A minibinder against a DinB-like protein from Bacillales

The starting design is a 65-residue helical minibinder that rests mainly on its third helix, laid against a DinB-like domain-containing protein from Bacillales. Every statement about binding here is an inference from predicted structures, with nothing measured.

Target sequence: MSVKELILLQLGVIHNQKSWFVPLTHALENVSEHEAKWTPNDESNSIWGIVNHLIFYNFRYLERFKNSHTTFEPIDSIAHTFERETTSWAETRNHIDQLLSEWREAVQKSELEDFSEAVTEYLTLLTLHNAYHIGQIVTIRKQQGTWPTELGVR

Starting design: SDFLEGMTREELIELIIAEKGEKSRKSAKSADEGDIRAYLADERFIMEVMTKEELIALARRVRAQ

Folding the sequences together gives this model.
Amino acid sequence: MSVKELILLQLGVIHNQKSWFVPLTHALENVSEHEAKWTPNDESNSIWGIVNHLIFYNFRYLERFKNSHTTFEPIDSIAHTFERETTSWAETRNHIDQLLSEWREAVQKSELEDFSEAVTEYLTLLTLHNAYHIGQIVTIRKQQGTWPTELGVR
Amino acid sequence: SDFLEGMTREELIELIIAEKGEKSRKSAKSADEGDIRAYLADERFIMEVMTKEELIALARRVRAQ
Repeated sequence: MSVKELILLQLGVIHNQKSWFVPLTHALENVSEHEAKWTPNDESNSIWGIVNHLIFYNFRYLERFKNSHTTFEPIDSIAHTFERETTSWAETRNHIDQLLSEWREAVQKSELEDFSEAVTEYLTLLTLHNAYHIGQIVTIRKQQGTWPTELGVR
Repeated sequence: SDFLEGMTREELIELIIAEKGEKSRKSAKSADEGDIRAYLADERFIMEVMTKEELIALARRVRAQ
């Protein structure tokens, strides 16, 4: 299995392909705007905040993957990565779905030479970070009582 | 004007990373070590293409917070 094939497998299983854990598409299925805003306590991020955070990093690293000279403005606080934009929850959910589809297209179109050690490292870390947060999303849904038993293990 | 101007680009980057990391770890809200490391890694990518003058300005902003 090439590095490209490994990354495509990882991107697929975090996005919408069934594996040992539910993909993001299933984790967000039927989540309402009210449920997306919900937090178990003041110290916790909401589902919506976590998805904003996923959009933030998946976008920045995708732009760097497309053009290694891409840069951005520094941000003052990690909290800004979780903060809700002025868009709706439906738009936010569609955005992360489209972004992960774009990631898979970008990797599919790339050559093996595009996977330097540095690129391979951040792709590996990004996909693991995505999976980590899917686990948090499922946990929040279980805490709020909205996790349907038919989507995964109880 | 101060000791920041005497630092190398690399020293400025490490100073800013250390200070952003310290501030992030002191925050009770959203202070997951993994998320903090992802944040600092992204900031490092940005700083590696900044000029020394830009890094000095950023260091002053971070230290003033």

At one end of that helix, binder D35 meets three target histidines, H53, H129 and H133. Farther along, binder D42 forms salt bridges with target R60 and R64, and binder F45 lies against target Y61. Binder Y39, E43, I46 and V49 follow a target loop running from T71 to S77. Each variant below is made from the running best and compared with it.

The variant Y39→F/E43→V scores below the starting design. Binder Y39 and E43 both hydrogen-bond to the backbone of the target loop, Y39 at I75 and D76, E43 at I75. Phenylalanine keeps the packing on target I75, S77 and I78 and makes a backbone hydrogen bond to target Y57, but has no hydroxyl to offer the loop. Valine makes no lasting contact. The lost loop bonds probably matter, though the two swaps cannot be weighed separately.

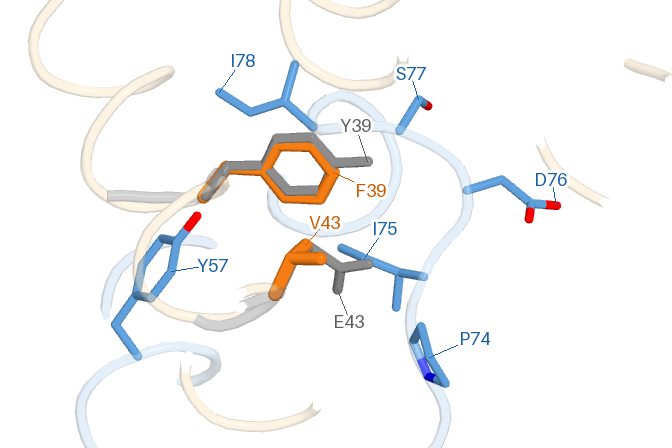
Y39→F/E43→V beside target Y57 and P74 to I78, with old side chains gray, new ones orange and target residues blue. Dashes in these pictures mark polar contacts in a single prediction; the text counts only contacts that most of the models share.

With D35→S, computed binding goes down sharply, and the binder has no reliable placement. Aspartate hydrogen-bonds to target H53, H129 and H133. Serine is shorter and uncharged, and presumably cannot span this cluster.

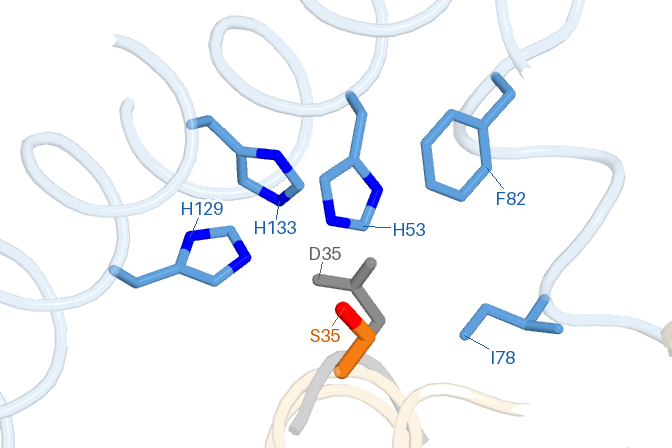
D35→S laid onto the earlier pose, near target H53, H129 and H133.

A38→M is predicted to stabilize the complex, and becomes the running best. Alanine only grazes target Y57, whereas methionine reaches Y57, L126 and H129, apparently filling spare room with nonpolar surface. Binder A31 also comes to rest on target I78, while binder F45 loses touch with target Y122.

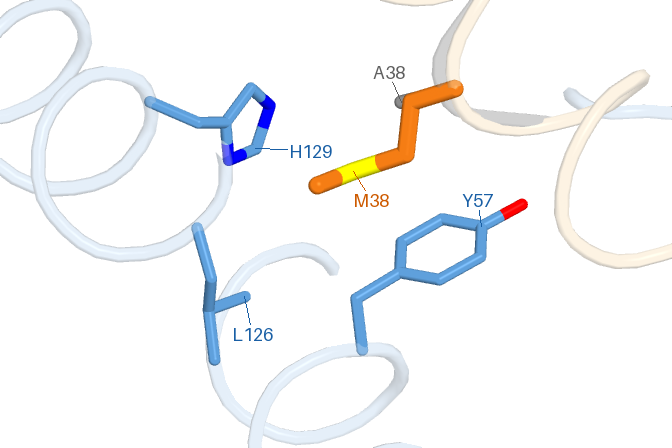
A38→M with target Y57, L126 and H129.

Y39→V scores far below the running best and yields no trustworthy pose. Valine lacks both the hydroxyl that bonds to the target loop and the length of the ring that lies across I75, S77 and I78.

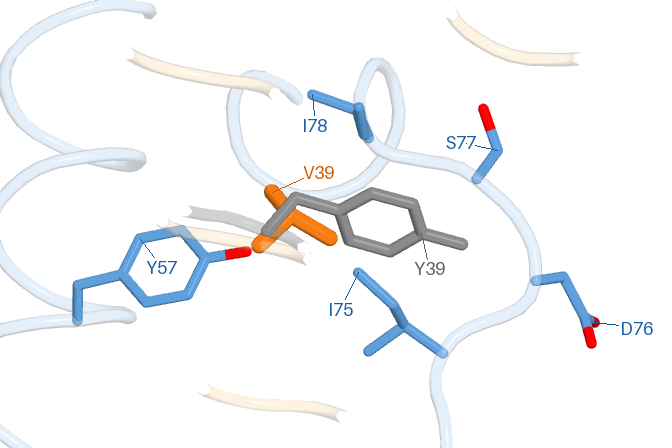
Y39→V with target Y57 and I75 to I78.

The swap K29→E is computed to be strongly unfavorable, leaving the docking uncertain. The lysine sits in a binder loop and leans on target E43, next to target D42. Reversing its charge plausibly sets up repulsion with this acidic stretch.

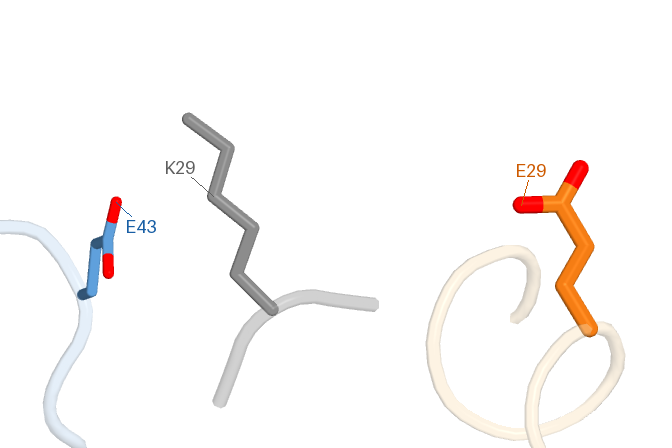
K29→E laid onto the earlier pose, beside target E43.

For Y39→I, computed binding goes down steeply, and no dependable pose emerges. Isoleucine is larger than valine but likewise branches next to the backbone and cannot hydrogen-bond through its side chain. Hydrophobic character alone seems a poor substitute for tyrosine.

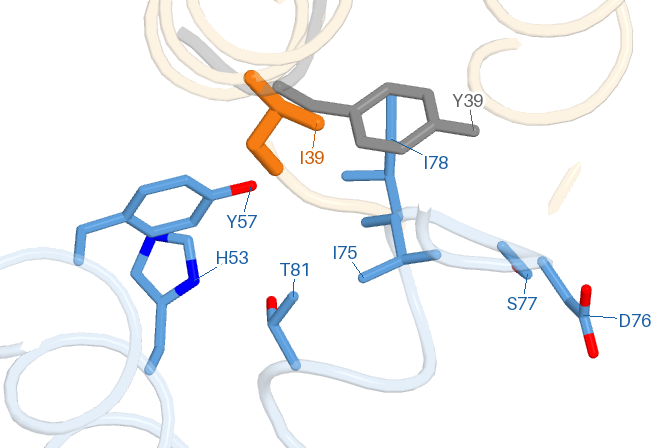
Y39→I with target H53, Y57, I75 to I78 and T81.

M38→K/I46→L is predicted to destabilize the complex severely, and the model cannot settle on an arrangement. Lysine would bring a charge where methionine packs against target Y57, L126 and H129. Leucine would reshape the side chain that fits along target F72, E73 and P74. Either change could be responsible.

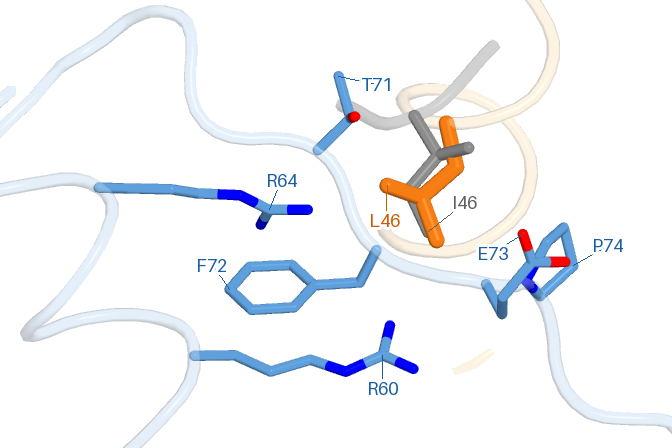
The I46→L swap with target R60, R64 and T71 to P74.

Y39→L scores below the running best, though it keeps a defined pose. Leucine still touches target I75 and I78, but gives up S77 and both hydrogen bonds to the loop. Binder D42 gains a backbone hydrogen bond to target R64, and binder I46 slips off target E73. Leucine branches farther out than valine or isoleucine, which may let it mimic part of the ring and explain its smaller penalty.

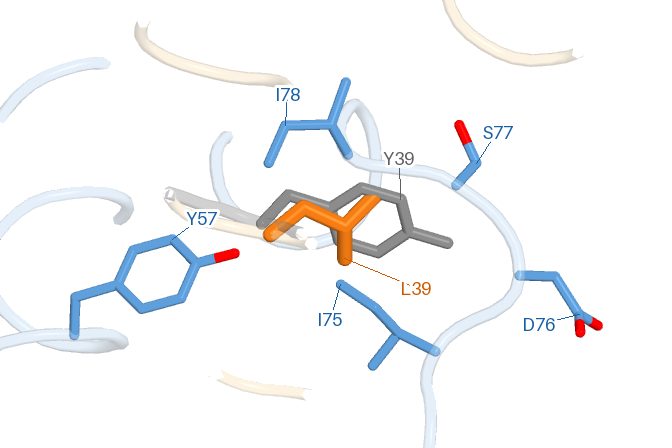
Y39→L with target Y57 and I75 to I78.

Together, M50→G/L58→F are computed to be unfavorable. Both original binder residues lie against target P74. Phenylalanine keeps that contact and binder M47 moves in to share it, but glycine contributes none, and binder I46 leaves target E73. A poorer fit around the proline or added flexibility from glycine could explain the decline, and neither swap can be singled out.

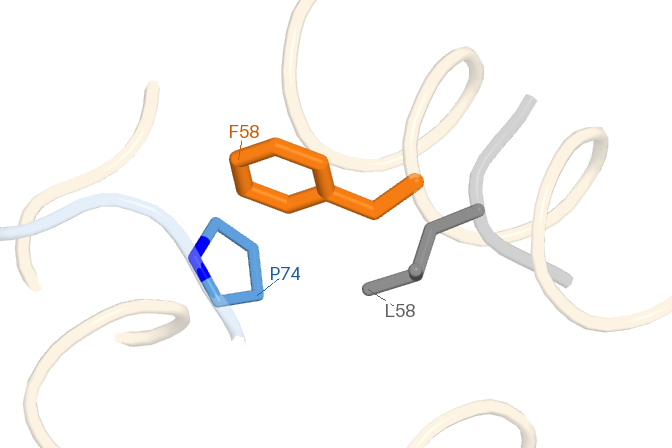
The L58→F swap beside target P74.

D35→K/Q65→E scores far below the running best, with no credible docking. Lysine replaces the carboxylate among the target histidines with a long, positive side chain, while glutamate adds negative charge near target D76, which the glutamine only brushes. The serine result makes position 35 the likelier cause, although this pair does not isolate it.

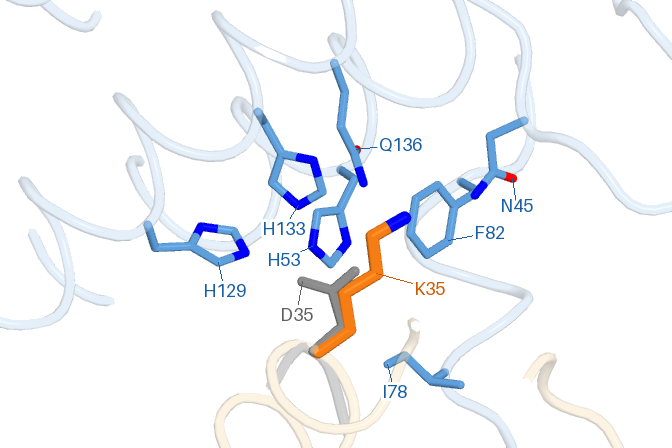
D35→K laid onto the earlier pose, near target H53, H129 and H133.

V49→L leaves computed binding essentially unchanged, and valine is retained. Both residues rest on target T71, so the extra carbon finds no new partner. The contacts of binder I46 with target E73 and binder M50 with target P74 lapse at no evident net cost.

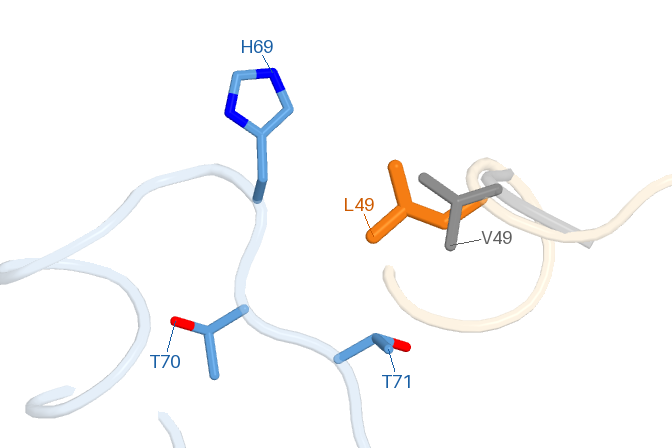
V49→L with target H69, T70 and T71.

M50→F is predicted to destabilize the complex greatly, and the binder's position becomes unclear. A rigid ring may not fit where flexible methionine touches target P74, or it may disturb the binder's own loop. That one contact does not account for so large an effect.

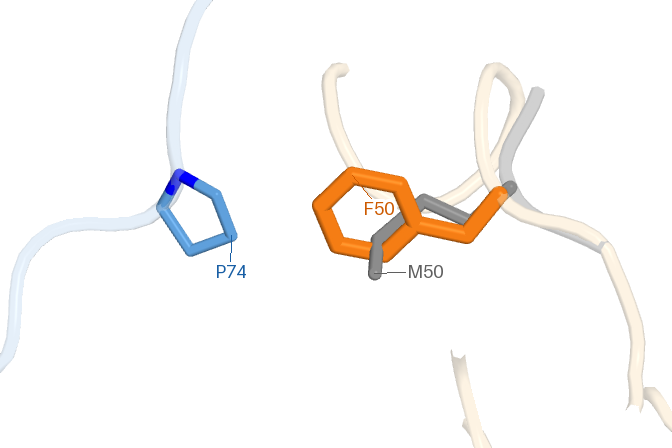
M50→F laid onto the earlier pose, beside target P74.

With D35→F/I46→F, computed binding goes down heavily and no convincing pose remains. One ring removes the side-chain hydrogen bonds to the target histidines, and the other adds bulk against target F72 to P74. Since losing D35 was already costly on its own, this says little about phenylalanine at 46.

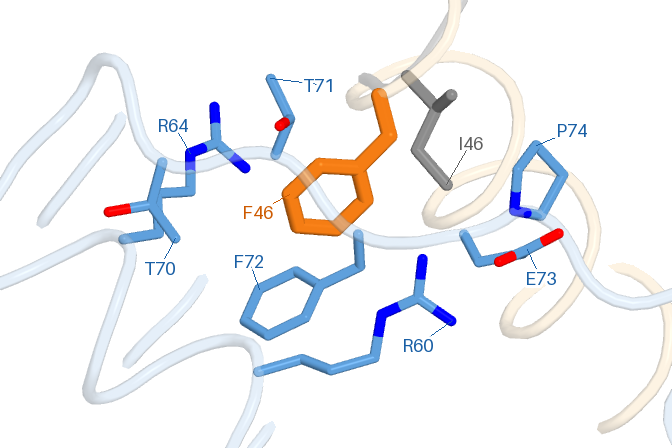
The I46→F swap with target R60, R64 and T70 to P74.

S30→P scores above the running best and takes its place. Serine hydrogen-bonds to the backbone of target E43 and makes a backbone hydrogen bond to target N45, while proline has no persistent target contact. Nearby, however, binder D32 gains a hydrogen bond to target Q136. Proline restricts backbone rotation, so it may hold this binder loop in a shape that presents D32 better. A residue can thus help without touching the target.

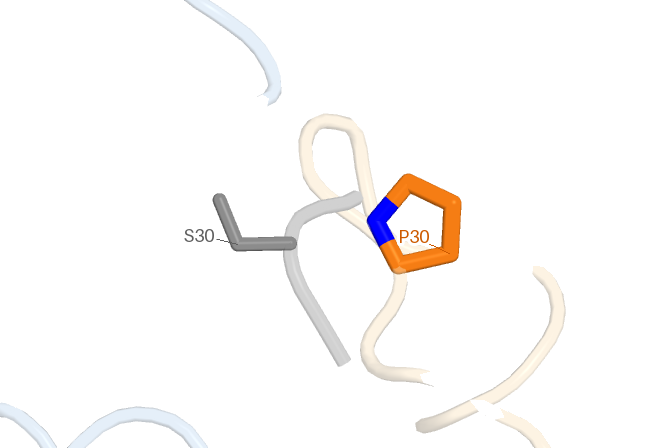
S30→P with the old binder laid onto the new pose, and no target residue close enough to be drawn.

M38→L/F45→L is computed to be favorable, and both swaps are carried forward. Leucine at 38 keeps methionine's contacts with target Y57 and H129 and adds Y61. Leucine at 45 packs on target Y61 and R64, as phenylalanine did. The two leucines may fit more snugly around Y61, but the gain belongs to the pair.

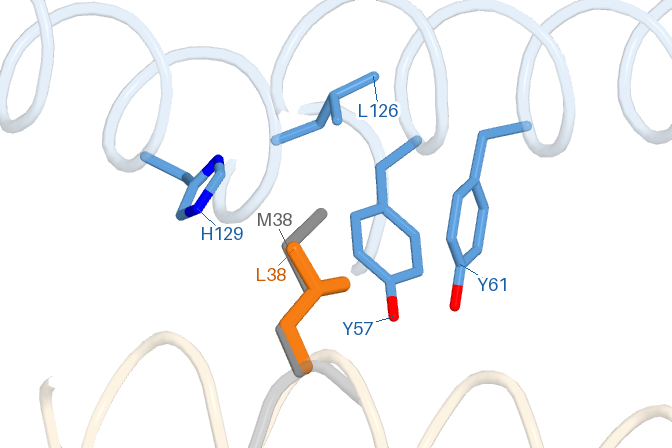
The M38→L swap with target Y57, Y61, L126 and H129.

L38→P scores far below the running best, and the prediction loses a clear pose. Unlike position 30, this site lies within a helix, where proline removes a backbone hydrogen bond and tends to cause a kink. It would also reach less far toward target Y57, Y61 and H129.

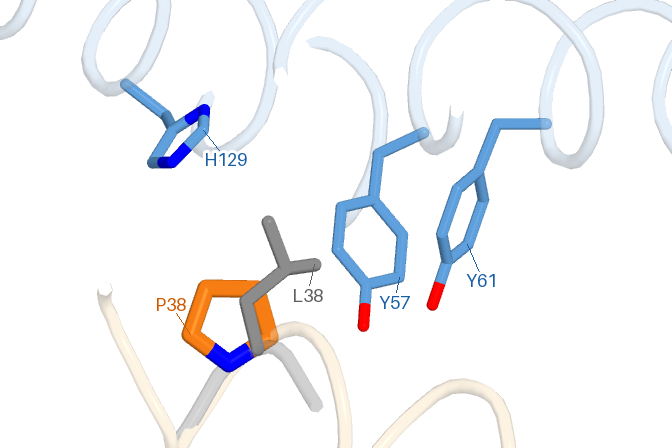
L38→P laid onto the earlier pose, near target Y57, Y61 and H129.

D32→Q is predicted to destabilize the complex markedly, with no secure placement for the binder. Aspartate packs on target Y132 and hydrogen-bonds to both Y132 and Q136. Glutamine can also form hydrogen bonds, but it is longer and neutral, so the site appears to depend on aspartate's reach, its charge or both.

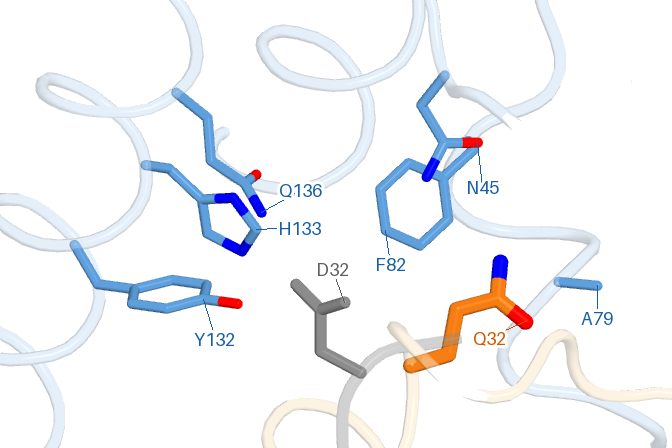
D32→Q with target N45, F82, Y132, H133 and Q136.

The best design overall carries S30→P/A38→L/F45→L. It scores far above the starting design, and its interface is predicted with confidence.

Final design: SDFLEGMTREELIELIIAEKGEKSRKSAKPADEGDIRLYLADERLIMEVMTKEELIALARRVRAQ

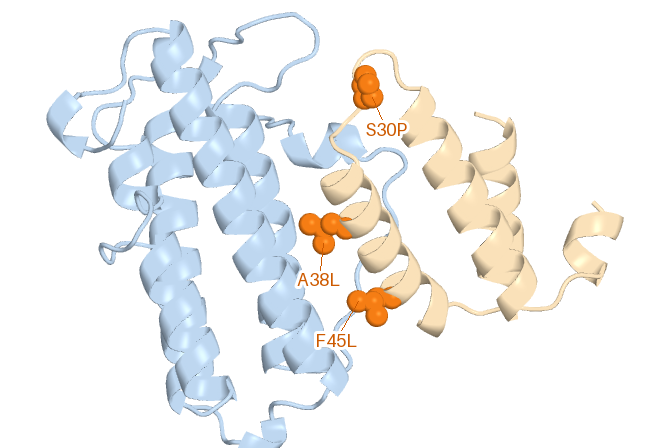
The whole final complex, with the target pale blue, the binder pale orange and the side chains that differ from the start as orange spheres.

Against this target, the predictions favor three specific polar residues on the binder: aspartate at 35 for target H53, H129 and H133, aspartate at 32 for target Y132 and Q136, and tyrosine at 39 to pack on the target loop while hydrogen-bonding to its backbone. They also favor lysine at 29 beside target E43, proline in the loop at 30, and a medium-sized nonpolar side chain at 38, with leucines at 38 and 45 the best combination tried. Binder D42 keeps its salt bridges to target R60 and R64, and binder E43 and I46 stay against the target loop, though none of these was varied alone. Position 49 accepts valine or leucine. The changes to avoid, by these predictions, are replacing either aspartate at 32 or 35, an aliphatic residue at 39 (especially valine or isoleucine), a negative charge at 29, phenylalanine at 50, and proline within the helix at 38.